# Refining an antibody Fv against 6-carboxy-5,6,7,8-tetrahydropterin synthase

The target is bacterial 6-carboxy-5,6,7,8-tetrahydropterin synthase: MIQVTKRVEFCAAHRYANPRWSEEENRRVFGKCGNVHGHNYILEVTVEGEPSPDTGMVMDLKALKDLIIEAVVDRFDHKDLNQDVPYFKEKNPTPENLAVVIWELLEARLEGRQGHRLHRIRLHENGSFFVDYYGEHAGHAERI

The starting Fv, numbered sequentially along each chain: VH: QITLKESGPTLVKPTQTLTLTCTFSGFSSSRHPRRPSWIRQPPGKALEWLASILVIDIKSYNPSLKSRLTVTKDTSKNQVVLTMTNMDPVDTATYYCARTRSPNRLYWGQGTLVTVSS VL: DIQMTQSPSSLSTSVGDRVTITCRASQDIKSILAWYQQKPGKAPKLLIYDADRLESGVASRFSGSGSGTDFTFTISSLQPEDVATYFCQQNDLGEATFGQGTKLEIK

A model of the two together, with the target as the first chain:
């Protein structure tokens, strides 16, 4: 099995709050993240498969890029994630939650078509912080 | 070999609240159906999507019906519940639950006819 | 809001004929489109997914094609058991929409 990774960038703003908590408790837990702030995100999408005998590719990287832009970047880029992205009206747009939503947006477009599958999402919030998501954990998110 | 079964009342009076339950069976507790959904079909008319439960318990609703719909999941009972308020005779339809098999392929329960009349 | 426009609304043709049904999406949906067969009193049955992929156990006379906004469903040689209503369906991020349906009858 060969893994191929496409890296793209987008910027977005967000903030964190829990509507069940007091203003003071929100400030204590979220600190500066309670204010609207932004990141230049770096998204890495890894697809796994066997190279096609006809092309030698697991997947056309230009096609993968275009799919990521259409399914993810065009929806998040230059957006206030809390206000402009329906998925986050009631869930904090943390990099953990972003990675899970991004996985769902991409999996619907990738899985089952050509013998390749989504393997990993890596989302960098900055140069030193990222989250990895490998799927298979969607059941854990359902317990809330 | 996941199965889906809709249950609930078959007759509802105008203005009442409809509650329908979809029960899933035939899968392990760690492998829930993706995007459990509710769809309806008025007699002789097109299919209409109502609601889905997405990843991280995000709820998605048909915008034209959003104010009347609530969908919830009870994983301990393997159930998805649809509530629809203020029922009207035009809401008479067969109501289906469905699951998404990747990629975005719907597999349907047998449906339950709900009639709304005085 | 993605709308699916299906045509024709009804079709009457002979056993053995080639049947063609089209769906047009109001915006680019790539290849994320399914075709269903529905007989009276029954739930829809999936025939084609991802625009051109045949569901397991479905007869090879059924096929689909297209991408972007224009999609075609074909029955290569109509059989008596194919009398049904046929629907296209797209899903955009959890929001599904269906075509109006095509009633297929035999002359």
């Amino acid at each position: 099995m060969i893994q191929v990774t496409k890296r793209v960038e987008f910027c977005a703003a967000h903030r964190y709050a829990n509507p069940r908590w007091s203003e003071e408790e929100n400030r204590r837990v979220f600190g500066k993240c309670g204010n609207v702030h932004g990141h230049n995100y770096i998204l890495e999408v890894t697809v796994e498969g066997e190279p096609s005998p006809d092309t030698g590719m697991v997947m056309d990287l230009k096609a993968l890029k275009d799919l990521i832009i259409e399914a993810v970047v065009d929806r998040f880029d230059h957006k206030d994630l809390n206000q402009d992205v329906p998925y986050f009206k009631e869930k904090n747009p943390t990099p953990e939650n972003l990675a899970v939503v991004i996985w769902e947006l991409l999996e619907a477009r990738l899985e089952g078509r050509q013998g390749h599958r989504l393997h990993r999402i890596r989302l960098h919030e900055n140069g030193s912080f990222f989250v990895d998501y490998y799927g298979e954990h969607a059941g854990h998110a359902e317990r809330i | 070999q996941i199965t889906l079964k809709e249950s609930g009342p078959t007759l509802v009076k105008p203005t009442q609240t409809l509650t329908l339950t979809c029960t899933f069976s035939g899968f392990s507790s760690s492998r829930h159906p993706r995007r459990p959904s509710w769809i309806r079909q008025p007699p002789g008319k097109a299919l209409e999507w109502l609601a889905s439960i997405l990843v991280i318990d995000i709820k998605s609703y048909n915008p034209s019906l959003k104010s009347r719909l609530t969908v919830t999941k009870d994983t301990s009972k393997n159930q998805v519940v649809l509530t629809m308020t203020n029922m009207d005779p035009v809401d008479t339809a067969t109501y289906y639950c469905a699951r998404t098999r990747s990629p975005n392929r719907l597999y349907w329960g047998q449906g339950t006819l709900v009639t709304v009349s005085s | 809001d993605i709308q699916m426009t299906q045509s024709p609304s009804s079709l009457s043709t002979s056993v053995g004929d080639r049947v063609t049904i089209t769906c047009r999406a109001s915006q680019d949906i790539k290849s994320i489109l399914a075709w269903y067969q529905q007989k009276p009193g029954k739930a829809p049955k999936l025939l084609i997914y991802d625009a051109d992929r045949l569901e397991s156990g479905v007869a090879s006379r059924f096929s689909g094609s297209g991408s972007g906004t224009d999609f075609t469903f074909t029955i290569s040689s109509l059989q008596p058991e194919d009398v049904a209503t046929y629907f296209c369906q797209q899903n955009d991020l959890g929001e599904a929409t269906f075509g109006q349906g095509t009633k297929l009858e035999i002359k």

All structures and binding outcomes here are computed predictions, not measurements.

## Variant 1

VH I56L + VL I32M replaces isoleucines that rest against target Asn97 and Val100 (VH) and target Arg109 (VL). The pair is predicted to be beneficial and becomes the working design. In a shifted pose, VH Leu56 keeps both contacts and adds packing and a backbone hydrogen bond with target Lys91. This may explain the gain, since VL Met32 only grazes target Arg109.

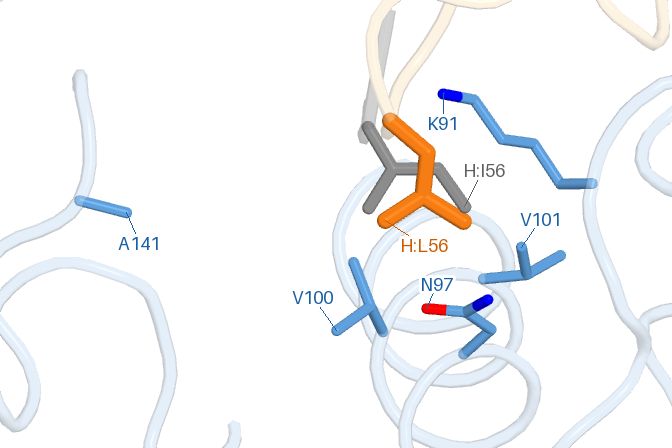
VH I56L, old side chain gray and new orange, with target Lys91, Asn97 and Val100 in blue. These views use one predicted model apiece and draw its polar contacts as dashes; the description keeps to bonds found in a majority of the models.

## Variant 2

VH L56T + R99G changes that leucine and an arginine that brushes target Glu142 and Ile144. The variant is predicted to bind far worse and has no reliable pose. Threonine may be too small and polar beside target Val100, or glycine may loosen CDR-H3.

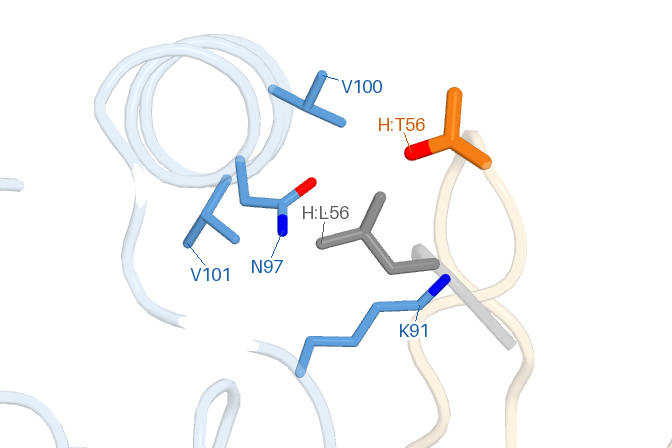
VH L56T near target Lys91, Asn97 and Val100.

## Variant 3

VH P103V + VL K30Y + VL E95T alters a proline on target Ala108, a lysine on target Glu70 and a glutamate without lasting contact. The set is predicted to be neutral and is not kept. VL Tyr30 adds a hydrogen bond to target Asp74, perhaps offset by VH Val103 scarcely reaching target Ala108.

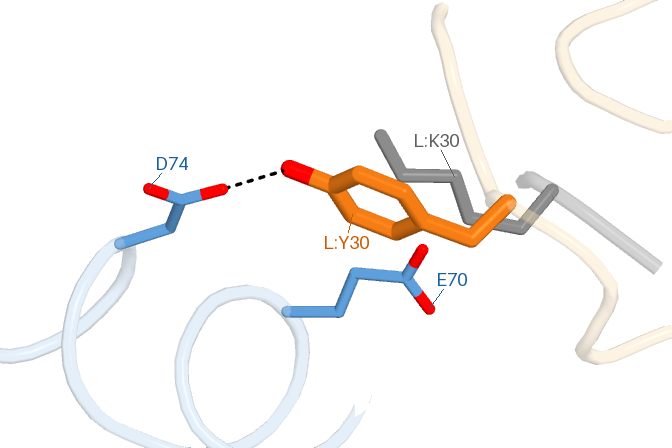
VL K30Y beside target Glu70 and Asp74.

## Variant 4

VH F27H + L56Y + I58M replaces a noncontacting phenylalanine, the leucine on target Val100 and an isoleucine against target Tyr87 and Lys91. The combination is expected to hurt badly. No dependable pose emerges, so crowding by the bulky tyrosine is only a guess.

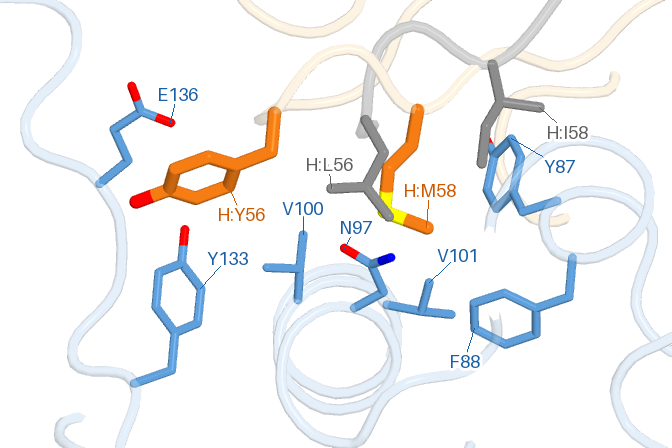
VH L56Y + I58M with target Tyr87, Asn97 and Val100.

## Variant 5

VH S102A + VL K30Y changes residues touching target Ala108 and Glu70, respectively. Predicted binding is about the same, and the working design stays. The pose shifts, but VH Ala102 preserves the contact, suggesting that the serine hydroxyl is dispensable. VL Tyr30 again bonds to target Asp74.

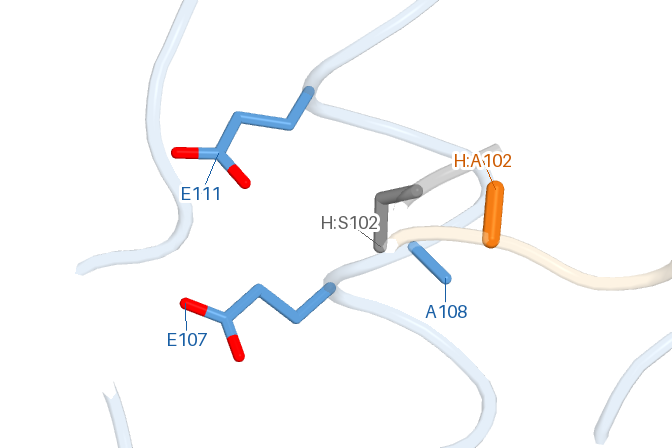
VH S102A near target Glu107, Ala108 and Glu111.

## Variant 6

VH R34H + R35H + L56H replaces the leucine on target Val100 and two arginines salt-bridged to target Glu104. VH Arg34 also engages target Glu107 and Glu142. By the model, the variant is far less likely to bind, and its placement is uncertain. Histidine, short and mostly uncharged, probably cannot sustain those bridges.

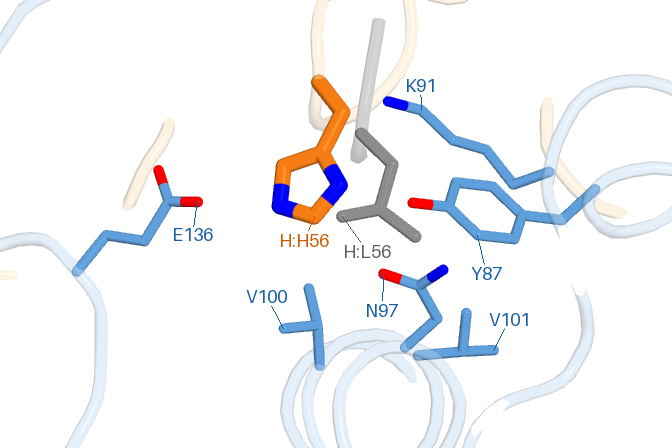
VH L56H with target Lys91, Asn97 and Val100.

## Variant 7

In VH P33F + VH D57N + VL G94L, the old proline skims target Glu142, and the other two residues lack steady contacts. The variant is predicted to bind better and is carried forward. As the pose shifts, VL Leu94 covers target Pro86 and Tyr87, VH Asn57 hydrogen-bonds to target Glu142, and VH Phe33 finds no stable partner. Added nonpolar packing and one less negative charge near a glutamate could both contribute.

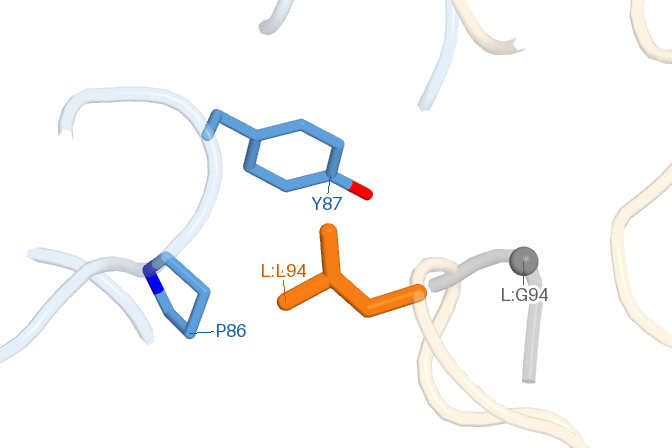
VL G94L beside target Pro86 and Tyr87.

## Variant 8

VH R34N + L56D replaces the arginine bridging target Glu104 and Glu107 and the leucine on target Asn97 and Val100. The pair is predicted to be strongly deleterious. The Fv moves, VH Asn34 disengages, and VH Asp56 sits near target Glu136. Lost attraction and new repulsion are both plausible causes.

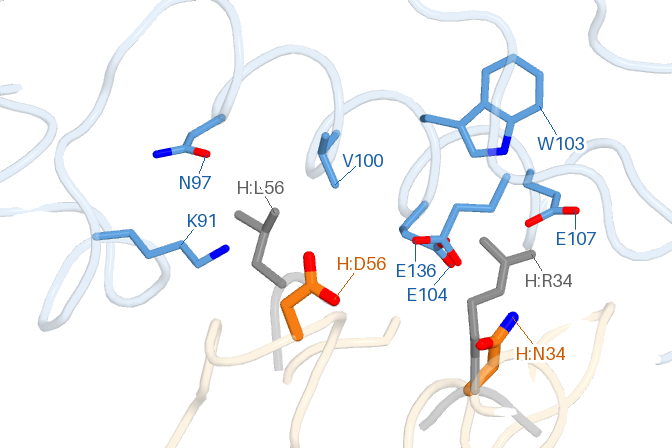
VH R34N + L56D with target Val100, Glu104, Glu107 and Glu136.

## Variant 9

VH L54I + VH P103V + VL K30Y changes a leucine grazing target Tyr87, the proline on target Ala108 and the lysine on target Glu70. The set is expected to help and joins the working design. In an adjusted pose, VH Ile54 packs against target Tyr87, and VL Tyr30 bonds to target Asp74. VH Val103 forms a backbone hydrogen bond with target Ala108, possibly using the amide hydrogen that proline lacks. VH P103V and VL K30Y appeared together in a neutral variant, so the gain may depend on VH Ile54 or the altered surroundings.

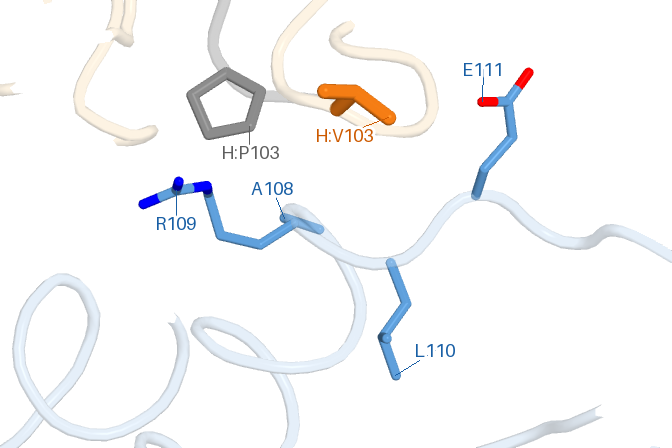
VH P103V near target Ala108 and Glu111, with the old binder overlaid on the new pose.

## Variant 10

VH S60G + N104S replaces a noncontacting serine and an asparagine whose backbone bonds to that of target Ala108. The model rates this variant more likely to bind, and both replacements are kept. Neither new residue steadily touches the target, so the benefit may be indirect: VH Arg101 gains a salt bridge to target Glu111, and VH Val103 reaches target Arg109.

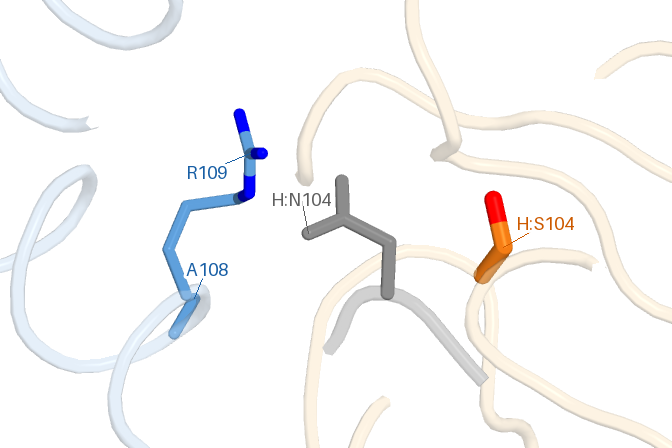
VH N104S beside target Ala108 and Arg109.

## Variant 11

VH N57H + VL D50Q changes the asparagine bonded to target Glu142 and an aspartate salt-bridged to target Arg113. The variant is predicted to bind much worse. The pose shifts and both links disappear, as does the bond from VH Leu56 to target Lys91. New salt bridges elsewhere apparently cannot compensate.

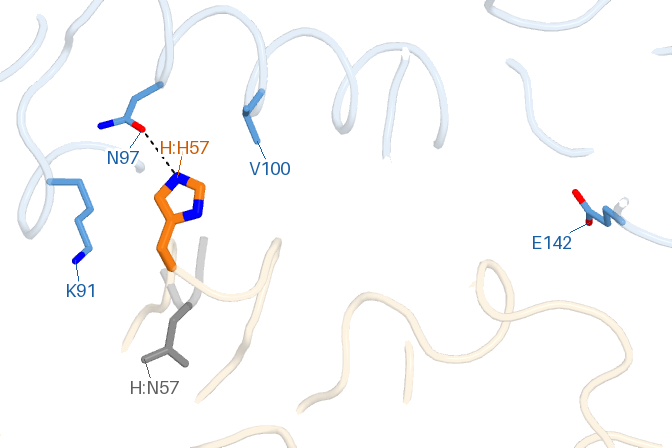
VH N57H with target Lys91 and Glu142.

## Variant 12

VH V103R + VL Y30H replaces the valine on target Ala108 and Arg109 and the tyrosine on target Glu70 and Asp74. The pair is predicted to be deleterious. In a shifted pose, VH Arg103 keeps the backbone bond but approaches target Arg113, which probably repels it. VL His30 loses the bond to target Asp74.

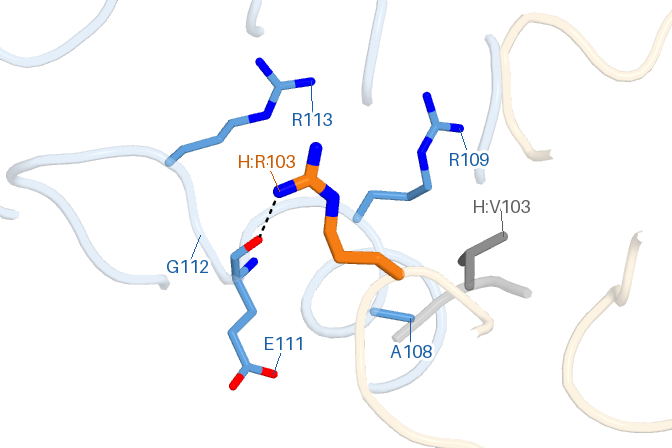
VH V103R near target Ala108, Arg109 and Arg113.

## Variant 13

VH V103L + VL D50E lengthens that same valine and the aspartate paired with target Arg113. The predicted effect is neutral, and neither replacement is adopted. VH Leu103 keeps the packing without the backbone bond, and VL Glu50 keeps the salt bridge. Both sites seem to tolerate extra length when their chemistry is conserved.

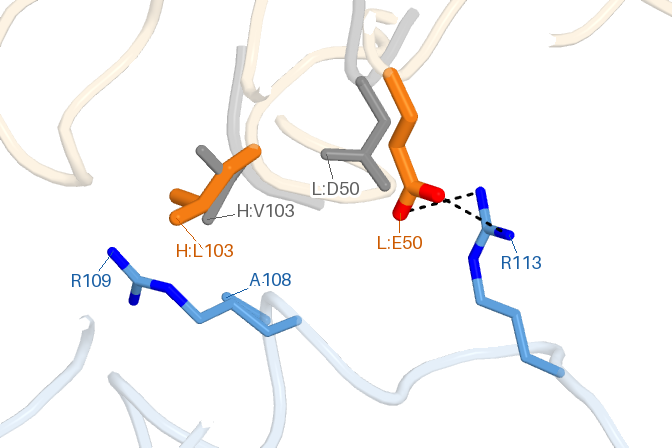
VH V103L + VL D50E with target Ala108, Arg109 and Arg113.

## Variant 14

VL L93V + L94M replaces one leucine against target Glu104, Leu105 and Ala108 and another against target Pro86 and Tyr87. Modelled binding is essentially unchanged, so the leucines stay. The new side chains retain all those partners except target Ala108, suggesting some latitude in nonpolar shape.

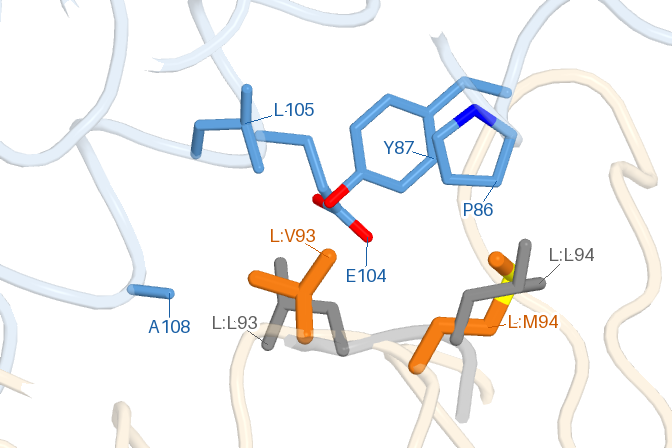
VL L93V + L94M near target Pro86, Tyr87, Glu104 and Leu105.

## Variant 15

VH L56N + VL Y30K changes the leucine on target Asn97, Val100 and His140 and the tyrosine bonded to target Asp74. This is expected to hurt greatly. VH Asn56 hydrogen-bonds to target Asn97 and VL Lys30 forms a salt bridge with target Asp74, yet both positions lose their packing, which these polar links seemingly cannot replace.

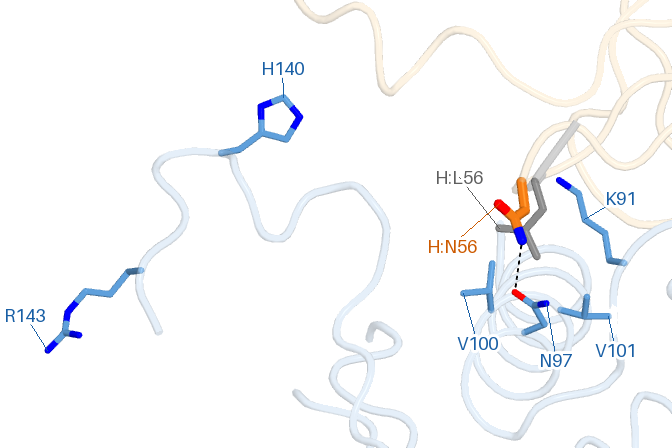
VH L56N with target Lys91, Asn97, Val100 and His140.

## Variant 16

VH V55N + VH I58V + VL Y30R replaces a valine on target Val100, Val101 and Glu104, the isoleucine on target Tyr87 and Lys91, and the tyrosine on target Glu70 and Asp74. By the model, binding is far less likely. VH Asn55 bonds to target Glu136 but retains only target Val100 of its former partners. VH Val58 loses target Lys91, and VL Arg30 loses target Asp74. Reduced packing is the likely cost.

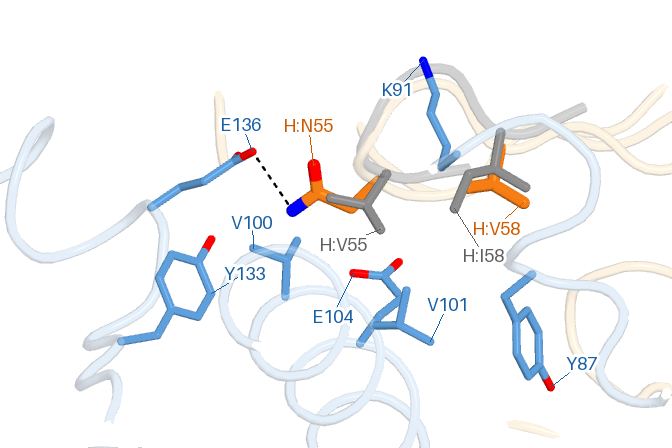
VH V55N + I58V near target Tyr87, Val100 and Glu136.

## Variant 17

VL Y30F + R53Y + L93Y changes the tyrosine bonded to target Asp74, an arginine against target Arg113 and the leucine on target Glu104, Leu105 and Ala108. The set is predicted to be highly deleterious. VL Tyr53 and VL Tyr93 hydrogen-bond to target Arg113 and Glu104, respectively, but VL Phe30 lacks the hydroxyl for target Asp74. Links from VH to target Glu107 and Glu142 are also lost, perhaps because the added rings disturb the fit.

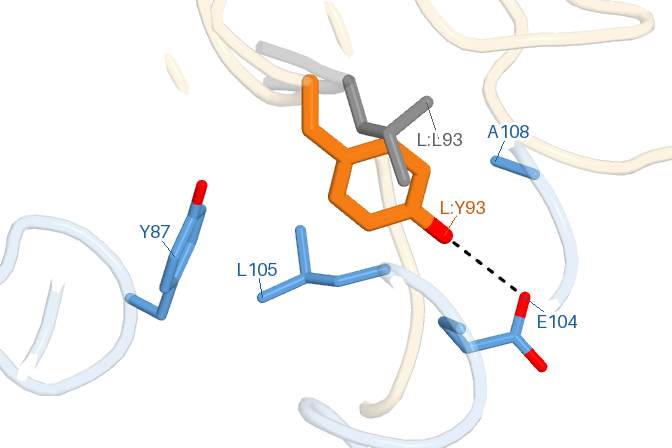
VL L93Y with target Tyr87, Glu104, Leu105 and Ala108.

## What the predictions favor

The best design overall is variant 10: VH: QITLKESGPTLVKPTQTLTLTCTFSGFSSSRHFRRPSWIRQPPGKALEWLASIIVLNIKGYNPSLKSRLTVTKDTSKNQVVLTMTNMDPVDTATYYCARTRSVSRLYWGQGTLVTVSS VL: DIQMTQSPSSLSTSVGDRVTITCRASQDIYSMLAWYQQKPGKAPKLLIYDADRLESGVASRFSGSGSGTDFTFTISSLQPEDVATYFCQQNDLLEATFGQGTKLEIK

It carries VH P33F + L54I + I56L + D57N + S60G + P103V + N104S and VL K30Y + I32M + G94L. It is predicted to bind far better than the start, with a confidently modelled interface.

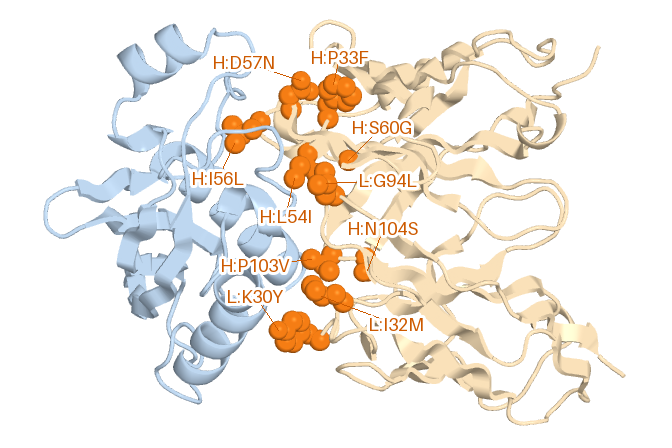
The final complex, target pale blue and binder pale orange, with side chains that differ from the start as orange spheres.

Because replacements always came in groups, individual preferences are inferences. The predictions favor aliphatic side chains at VH 55 and 56 around target Val100, at VH 54, VH 58 and VL 94 around target Tyr87, and at VH 103 and VL 93 around target Ala108.

They also favor complementary charges: arginines at VH 34, 35 and 101 for target Glu104, Glu107 and Glu111, and an acid at VL 50 for target Arg113. VL Tyr30 supplies a hydrogen bond to target Asp74, and VH Asn57 supplies one to target Glu142 that every deleterious variant after its introduction loses.

The predictions argue against polar or aromatic residues at VH 56, like charges introduced near target Glu136 or Arg113, and trading close packing for an extra polar bond.